# Side-chain swaps in a minibinder against an archaeal aspartic protease

The target was a clan AA aspartic protease from Archaeoglobales, or possibly one domain of it. Its binding site spanned strands, loops and a helical edge, offering aromatic side chains bordered by charged residues and exposed backbone.

Target sequence: MKFFPLVEFPCLGIKVENAFTGKRYPESGEVVAIIDTGYEGFLMLPEDIFTQLEFSKLSMSERTLLMPDGRILKTKGTYGFVIVNDYRVDGFIETSEIGEVILGLEFLSNFRITFDFCLKRLEIDTC

Starting 89-residue minibinder: MSEEEKVEIELEDEDKLTITIYKDEDAKEIKDKVMSVLSKFKGFKLSEEGATIKVTSSNPALFKQVKKNLAKFLKREVGDDEVKIKIKV

Folding the sequences together gives this model.
Amino acid sequence: MKFFPLVEFPCLGIKVENAFTGKRYPESGEVVAIIDTGYEGFLMLPEDIFTQLEFSKLSMSERTLLMPDGRILKTKGTYGFVIVNDYRVDGFIETSEIGEVILGLEFLSNFRITFDFCLKRLEIDTC
Amino acid sequence: MSEEEKVEIELEDEDKLTITIYKDEDAKEIKDKVMSVLSKFKGFKLSEEGATIKVTSSNPALFKQVKKNLAKFLKREVGDDEVKIKIKV
């Protein structure tokens, strides 16, 4: 069981890793990822981070996502890793015109997650 | 006459992959790199027999893309002309 602060909105400190080059972002520390249960995918990255990780050098697939506001979003992506503390979780990492780092339902489905707004923390545990 | 071929990737099914590494002097290093990449994916079953790595997966979409990217990775590591991709009939 792991605990994370719940500040203004549900978020996690993560690292992202390219499975084939071993390249990681950030190189030190963590990047804050927004937890969004309205995003059905695994991880959305800004294009500059996606390129810095060299995902753009890999064979990619396209997805078409229906966002909660009804907007249709086209993405491109490839499989890689998200690292949360000592957990490495593989999934489809994609990029679009959205300039945010977003974790979705495909990521969350790997864990038992509790949002504790009274204690202002979130708990993550393996299933 | 394919003395240039050092790695063979055999695509058997949507859920199977066979990788054979023929180059003795680099075989261990290349095999270790392949195993390091593949072992990090949950749901892959790996078996190693001599110069051959066999991979099966319960996730077809992941496996399909990983196969493509592994092929690209190996071509970069050993040379484009030294990797053969074979589809089993």

The binder's first helix and the following loop met target Phe20, Phe81 and Asp90, while its second helix lay along target Phe20, Lys57 to Ser59, and Tyr79. Each mutant carried three swaps in the binder and was compared with its parent, the best design at that point. All structures and binding effects were computed rather than measured, and may be mistaken.

## Phe41Met, Ala61Trp and Phe73Tyr

Binder loop residue Phe41 rested on target Ala19, Phe81 and Asp90. In the second helix, Ala61 grazed target Tyr79 and Phe73 met target Phe20. Predicted affinity was much lower for the mutant, which had no reliable binding pose. Losing the loop's aromatic ring or crowding position 61 may have been responsible.

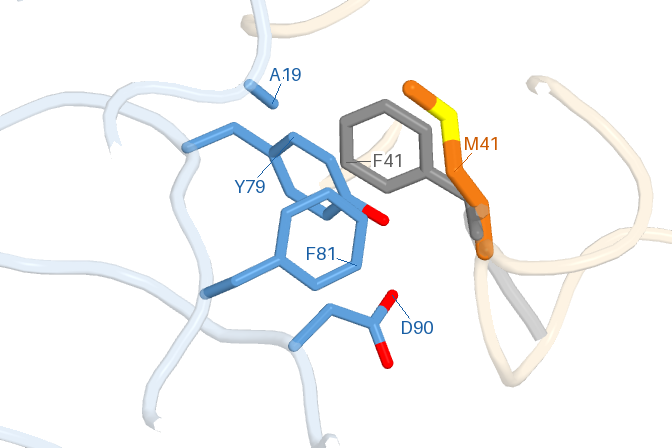
Phe41Met, with the old side chain in gray, the new one in orange, and target Ala19, Phe81 and Asp90 in blue. Each close-up shows one of several predicted models, with close polar atoms joined by dashes; the discussion ignores those that don't recur across predictions.

## Ala61Val, Gln65Ile and Asn69His

Beyond the peripheral Ala61, binder Gln65 hydrogen-bonded to target Ser61, Thr78 and the backbone of Ser59, Gly77 and Tyr79. Binder Asn69 also bonded to target Ser59 and Thr78. These swaps were computed to be strongly unfavorable. The binder could not be placed with confidence, plausibly because isoleucine cannot supply glutamine's side-chain hydrogen bonds and histidine needs more room than asparagine.

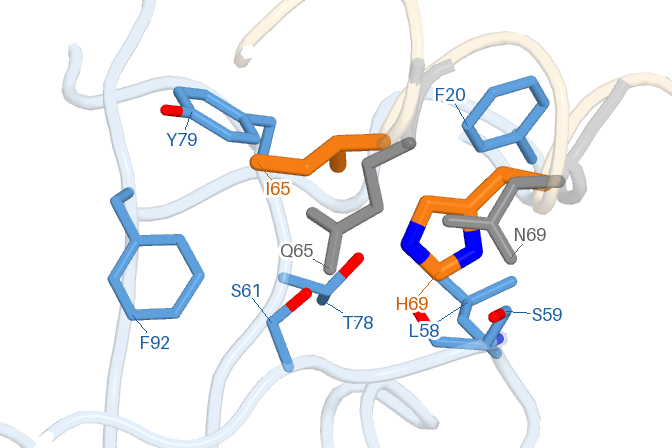
Gln65Ile and Asn69His overlaid on the parent's pose, near target Ser59, Thr78 and Tyr79.

## Lys40Met, Lys42His and Ala61Pro

In the first helix, Lys40 formed a salt bridge with target Glu17 and touched target Phe81 and Arg88. The backbone of binder Lys42 bonded to target Asp90, and Ala61 lay near target Tyr79. The mutant came out far behind in the prediction. Its pose was uncertain, but the lost charge and a proline within the second helix were both possible causes.

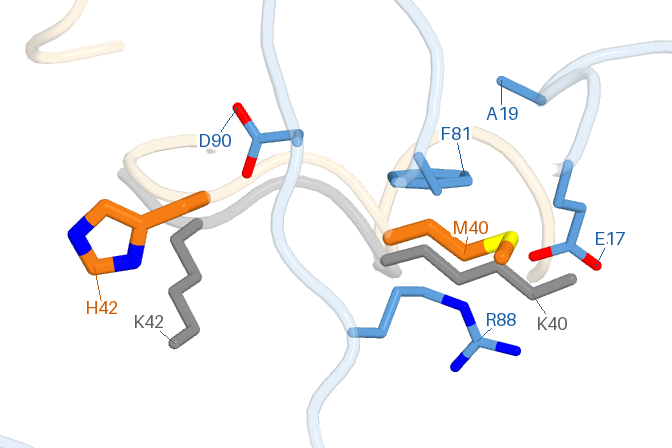
Lys40Met and Lys42His overlaid on the parent's pose, near target Glu17, Arg88 and Asp90.

## Phe41Leu, Ala61Val and Asn69Arg

Binder Phe41 and Ala61 faced target Phe81 and Tyr79, respectively, and Asn69 nestled against target Phe20, Leu58 and Ser59. Replacing them was expected to reduce affinity sharply. No dependable pose emerged. Arginine may have been too long for position 69, and leucine a poor substitute for a flat ring.

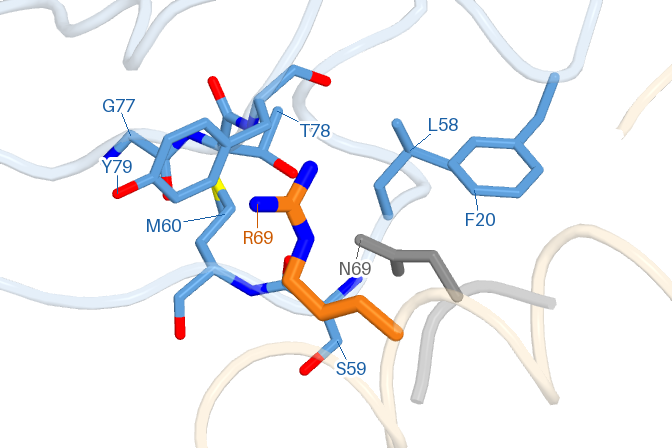
Asn69Arg overlaid on the parent's pose, near target Phe20, Leu58 and Ser59.

## Lys42Arg, Ala61Met and Phe73Arg

Binder Lys42 reached target Asp90 through its backbone, Ala61 skimmed target Tyr79, and Phe73 leaned on target Phe20. Predicted affinity fell far below the parent's. The new contacts could not be established, although trading an aromatic ring for a charge beside target Phe20 was a likely cost.

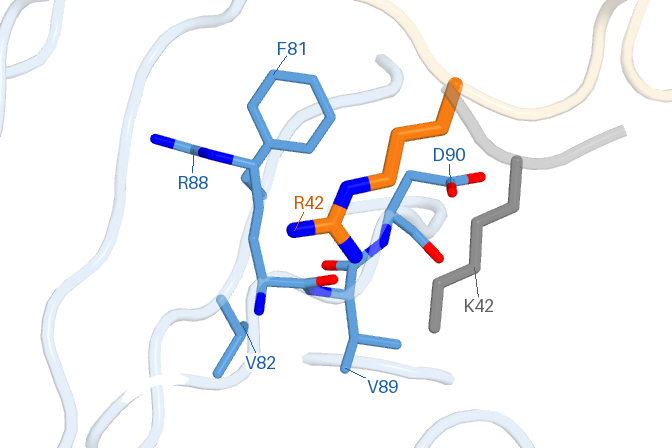
Lys42Arg overlaid on the parent's pose, near target Phe81, Arg88 and Asp90.

## Lys40Pro, Lys42Met and Gln65Arg

Binder Lys40 and Lys42 engaged target Glu17 and Asp90, while Gln65 bridged the target segments around Ser59 and Thr78. This combination was computed to be highly unfavorable and gave no trustworthy pose. Proline may have distorted the first helix, and arginine may have overshot glutamine's partners.

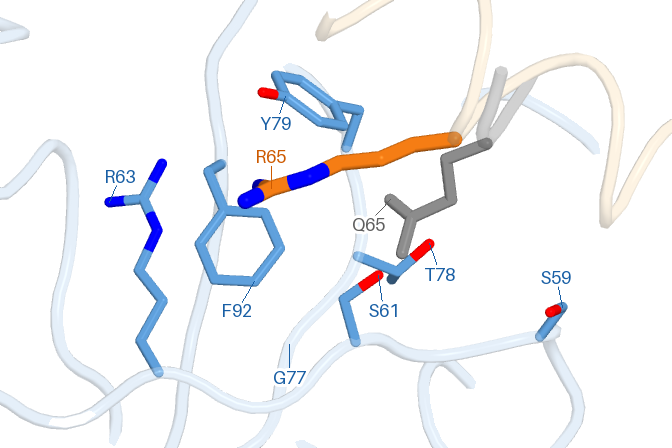
Gln65Arg overlaid on the parent's pose, near target Ser59, Ser61 and Tyr79.

## Phe41Pro, Gln65Glu and Lys72Arg

Binder Phe41 contacted target Phe81, while Gln65 and Lys72 bonded to target backbone, including Ser59 and Lys57, respectively. The prediction put the mutant far behind, with its placement unresolved. Proline removed the aromatic surface, and charged glutamate, though shaped like glutamine, cannot donate side-chain hydrogen bonds. Either change could have mattered.

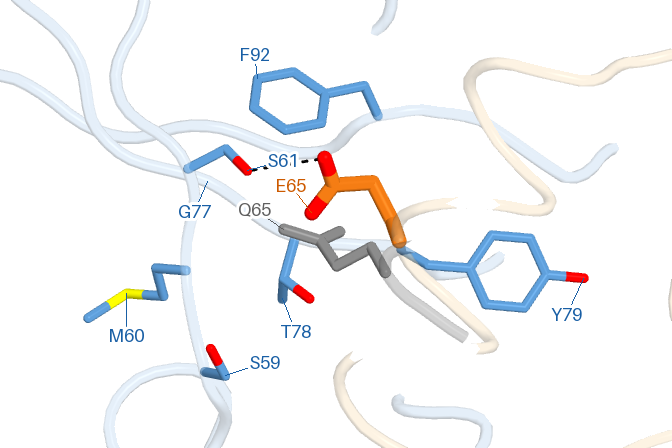
Gln65Glu beside target Ser59, Gly77, Thr78 and Tyr79.

## Lys40Tyr, Phe41Met and Gln65Thr

Binder Lys40 paired with target Glu17, Phe41 covered target Ala19 and Phe81, and Gln65 bonded around target Thr78. A large reduction in affinity was expected from these swaps. No convincing pose was found, perhaps because the salt bridge and loop ring were gone and threonine lacked glutamine's reach.

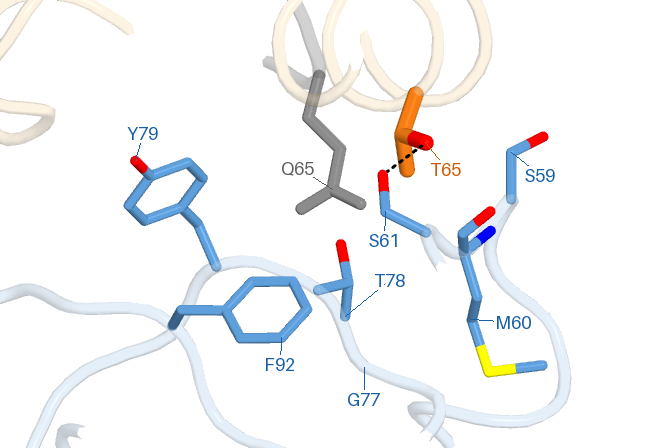
Gln65Thr beside target Ser59, Ser61, Thr78 and Tyr79.

## Lys40Arg, Leu62Lys and Asn69Ser

Binder Lys40 formed its salt bridge with target Glu17, Leu62 in the second helix lay on target Tyr79, and Asn69 bonded to target Ser59 and Thr78. Predicted affinity was higher, and this mutant became the parent.

Lys62 kept the contact with target Tyr79 and added a salt bridge to target Asp90. This may explain the gain, since lysine can lay its hydrocarbon stem on a ring while its tip reaches an acid. Arg40 retained the bridge to target Glu17, and the smaller Ser69 preserved asparagine's hydrogen bonds. Binder Val66 and Lys72 gained packing against target Tyr79 and Leu58, respectively, although Gln65 lost its bonds to target Thr78 and Tyr79.

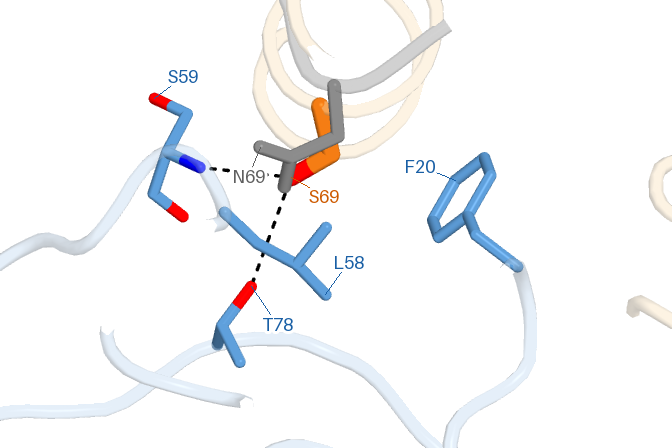
Asn69Ser beside target Phe20, Leu58, Ser59 and Thr78.

## Lys33Leu, Lys62Gln and Gln65Ala

In the first helix, Lys33 brushed target Phe20. Binder Lys62 paired with target Asp90, and Gln65 now bonded to target Ser59. The mutant was computed to be much less favorable than its parent. Leu33 made no lasting contact, Gln62 offered target Asp90 a neutral hydrogen bond, and Ala65 touched only target Tyr79. Weakening both polar attachments probably contributed.

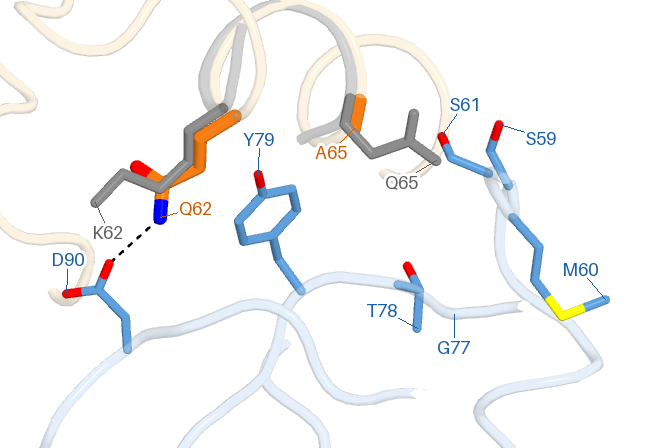
Gln65Ala and Lys62Gln beside target Ser59, Tyr79 and Asp90.

## Arg40Gln, Lys62Glu and Lys68Arg

Binder Arg40 and Lys62 formed salt bridges with target Glu17 and Asp90, whereas Lys68 scarcely reached target Ser59. These swaps were expected to reduce affinity greatly. The pose was unreliable, but both bridging charges had been removed, and Glu62 would probably repel target Asp90.

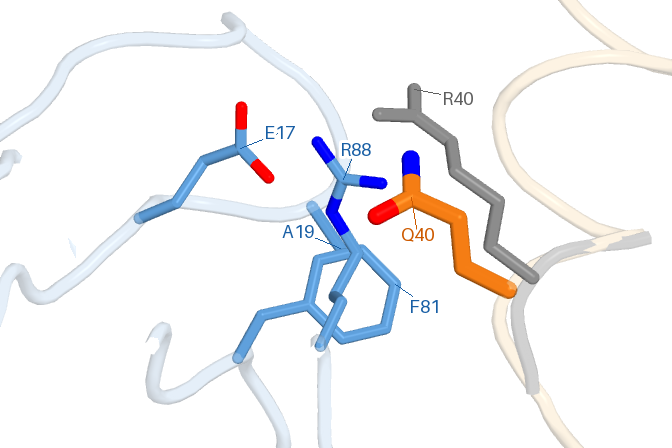
Arg40Gln overlaid on the parent's pose, near target Glu17, Phe81 and Arg88.

## Lys62Arg, Phe73Gln and Arg76Lys

Along the binder's second helix, Lys62 met target Tyr79 and Asp90, Phe73 met target Phe20, and Arg76 met target Lys57. The mutant came out far behind in the prediction, without a credible pose. Because the other swaps conserved charge, the lost ring at position 73 was the leading suspect, though it was not tested alone.

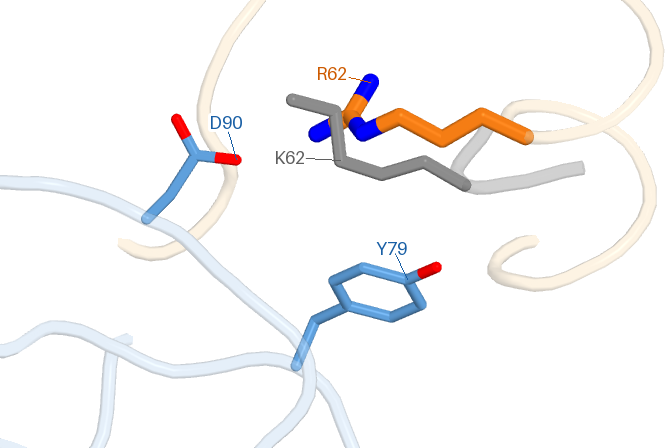
Lys62Arg overlaid on the parent's pose, near target Tyr79 and Asp90.

## Arg40His, Phe41Ile and Lys62Phe

Binder Arg40 and Phe41 shared target Phe81, while Arg40 and Lys62 paired with target Glu17 and Asp90. Predicted affinity was far lower, and the binding geometry remained undefined. Neither phenylalanine nor a mostly neutral histidine was likely to sustain those salt bridges, and branched isoleucine may have fitted poorly.

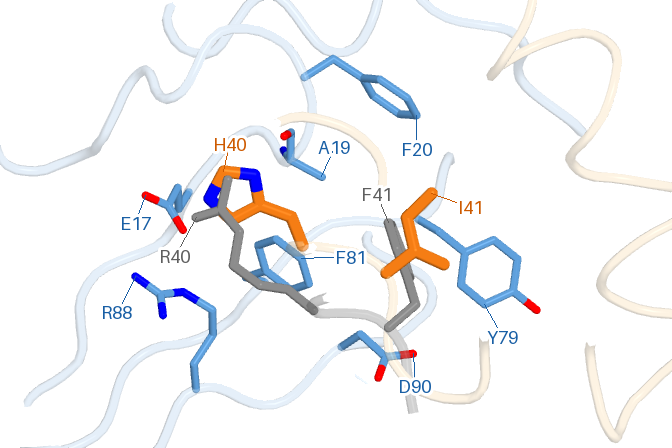
Arg40His and Phe41Ile overlaid on the parent's pose, near target Glu17, Phe81 and Asp90.

## Arg40Trp, Phe41Leu and Lys42Gln

The consecutive binder residues Arg40, Phe41 and Lys42 covered target Glu17, Ala19, Phe81 and Asp90. Changing them together was computed to be very unfavorable. Trp40 lay against target Phe81 and Arg88 without a salt bridge, and Leu41 no longer reached target Ala19. Gln42 added hydrogen bonds to target Asp90 and Asn110, which apparently did not offset those losses.

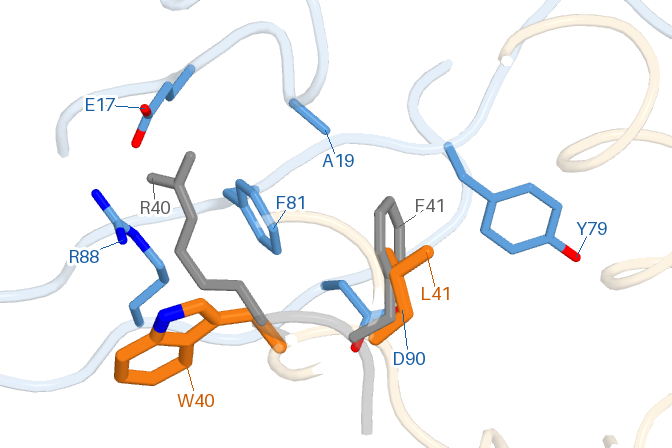
Arg40Trp and Phe41Leu beside target Glu17, Ala19, Phe81 and Arg88.

## Phe73Tyr, Arg76Gln and Glu82Ala

Binder Phe73 rested on target Phe20 and Arg76 on target Lys57, while Glu82, in a binder loop, had no consistent target contact. The swaps were expected to enhance affinity, and all three were carried into the new parent.

Tyr73 still covered target Phe20, but also bonded to its backbone and touched target Thr21. Gln76 gained a backbone bond to target Lys57 and removed a positive charge beside it. Nearby, binder Lys72 gained a bond to the backbone of target Ser56. These added bonds, with less charge repulsion, offered a plausible explanation. Ala82 remained off the interface, so contacts could not reveal its role.

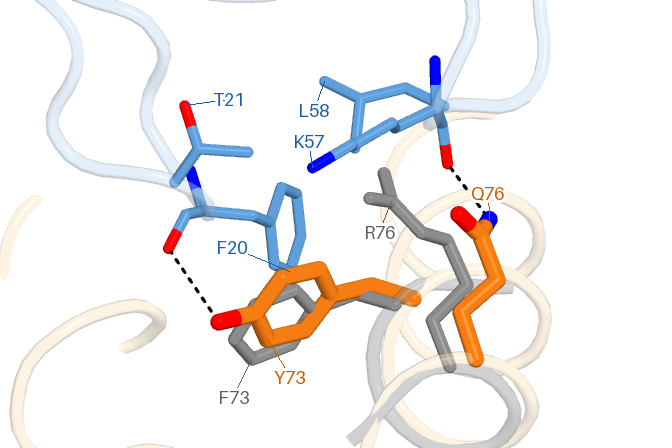
Phe73Tyr and Arg76Gln beside target Phe20, Thr21, Lys57 and Leu58.

## Glu14Asp, Lys62Leu and Tyr73Phe

Binder loop residue Glu14 had no stable target partner, Lys62 paired with target Asp90, and Tyr73 bonded to the backbone of target Phe20. The mutant came out behind in the prediction. Asp14 stayed out of contact, while the restored Leu62 and Phe73 kept their aromatic partners but lost the polar links. This suggested that at least one link mattered, especially as binder Arg40 regained a salt bridge to target Glu17 that the parent had lost.

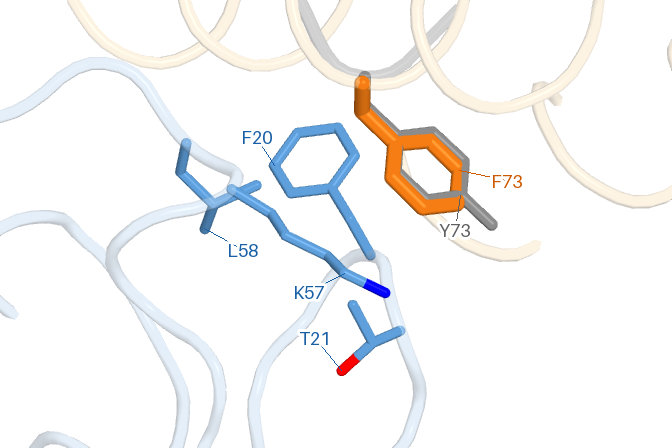
Tyr73Phe beside target Phe20, Thr21, Lys57 and Leu58.

## Gln65Leu, Lys68Asn and Tyr73Ile

Binder Gln65 and Tyr73 bonded to the backbone of target Ser59 and Phe20, respectively, and Lys68 only skirted target Ser59. Predicted affinity was lower than the parent's. Leu65 spread across target Ser59 to Ser61, Tyr79 and Phe92, Ile73 touched target Phe20 and Leu58, and Asn68 remained marginal. The broader packing seemingly could not replace the backbone hydrogen bonds and aromatic ring.

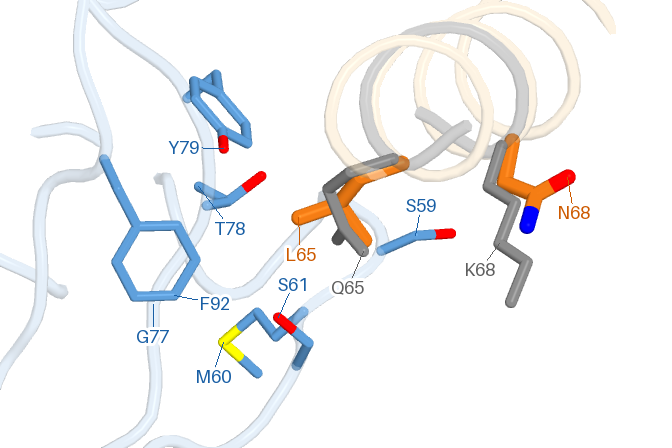
Gln65Leu and Lys68Asn beside target Ser59, Met60, Tyr79 and Phe92.

## The final design and what the target favored

The best design combined Lys40Arg, Leu62Lys, Asn69Ser, Phe73Tyr, Arg76Gln and Glu82Ala. It came out far ahead of the starting design in the prediction, with a confidently modelled interface.

Final sequence: MSEEEKVEIELEDEDKLTITIYKDEDAKEIKDKVMSVLSRFKGFKLSEEGATIKVTSSNPAKFKQVKKSLAKYLKQEVGDDAVKIKIKV

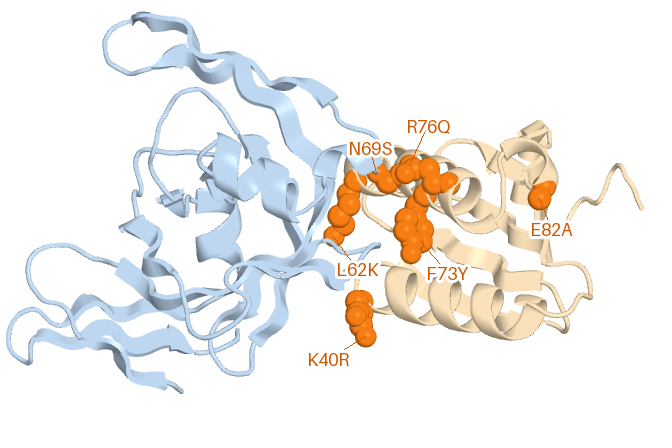
The final complex, with the target in pale blue, the binder in pale orange, and side chains that differ from the start as orange spheres.

Because swaps always came in groups, preferences at single positions remained inferences. The predictions favored a hydrophobic center, with binder Val37, Leu70 and Tyr73 around target Phe20, binder Phe41 on target Ala19 and Phe81, and binder Val66 on target Tyr79.

Around that center, they favored binder side chains that both packed and made polar bonds. Lysine at 62 reached target Asp90, while glutamine at 65 and a small polar residue at 69 met the backbone of target Ser59. Tyrosine at 73 bonded to the backbone of target Phe20, and lysine at 72 and glutamine at 76 engaged that of target Ser56 to Leu58. Position 40 fared best as arginine or lysine against target Phe81, although its salt bridge was absent from the final model.

The predictions disfavored combinations that removed the binder's rings at 41 or 73, removed the positive charges at 40 or 62, replaced Gln65, enlarged positions 61 or 69, or introduced proline at the interface.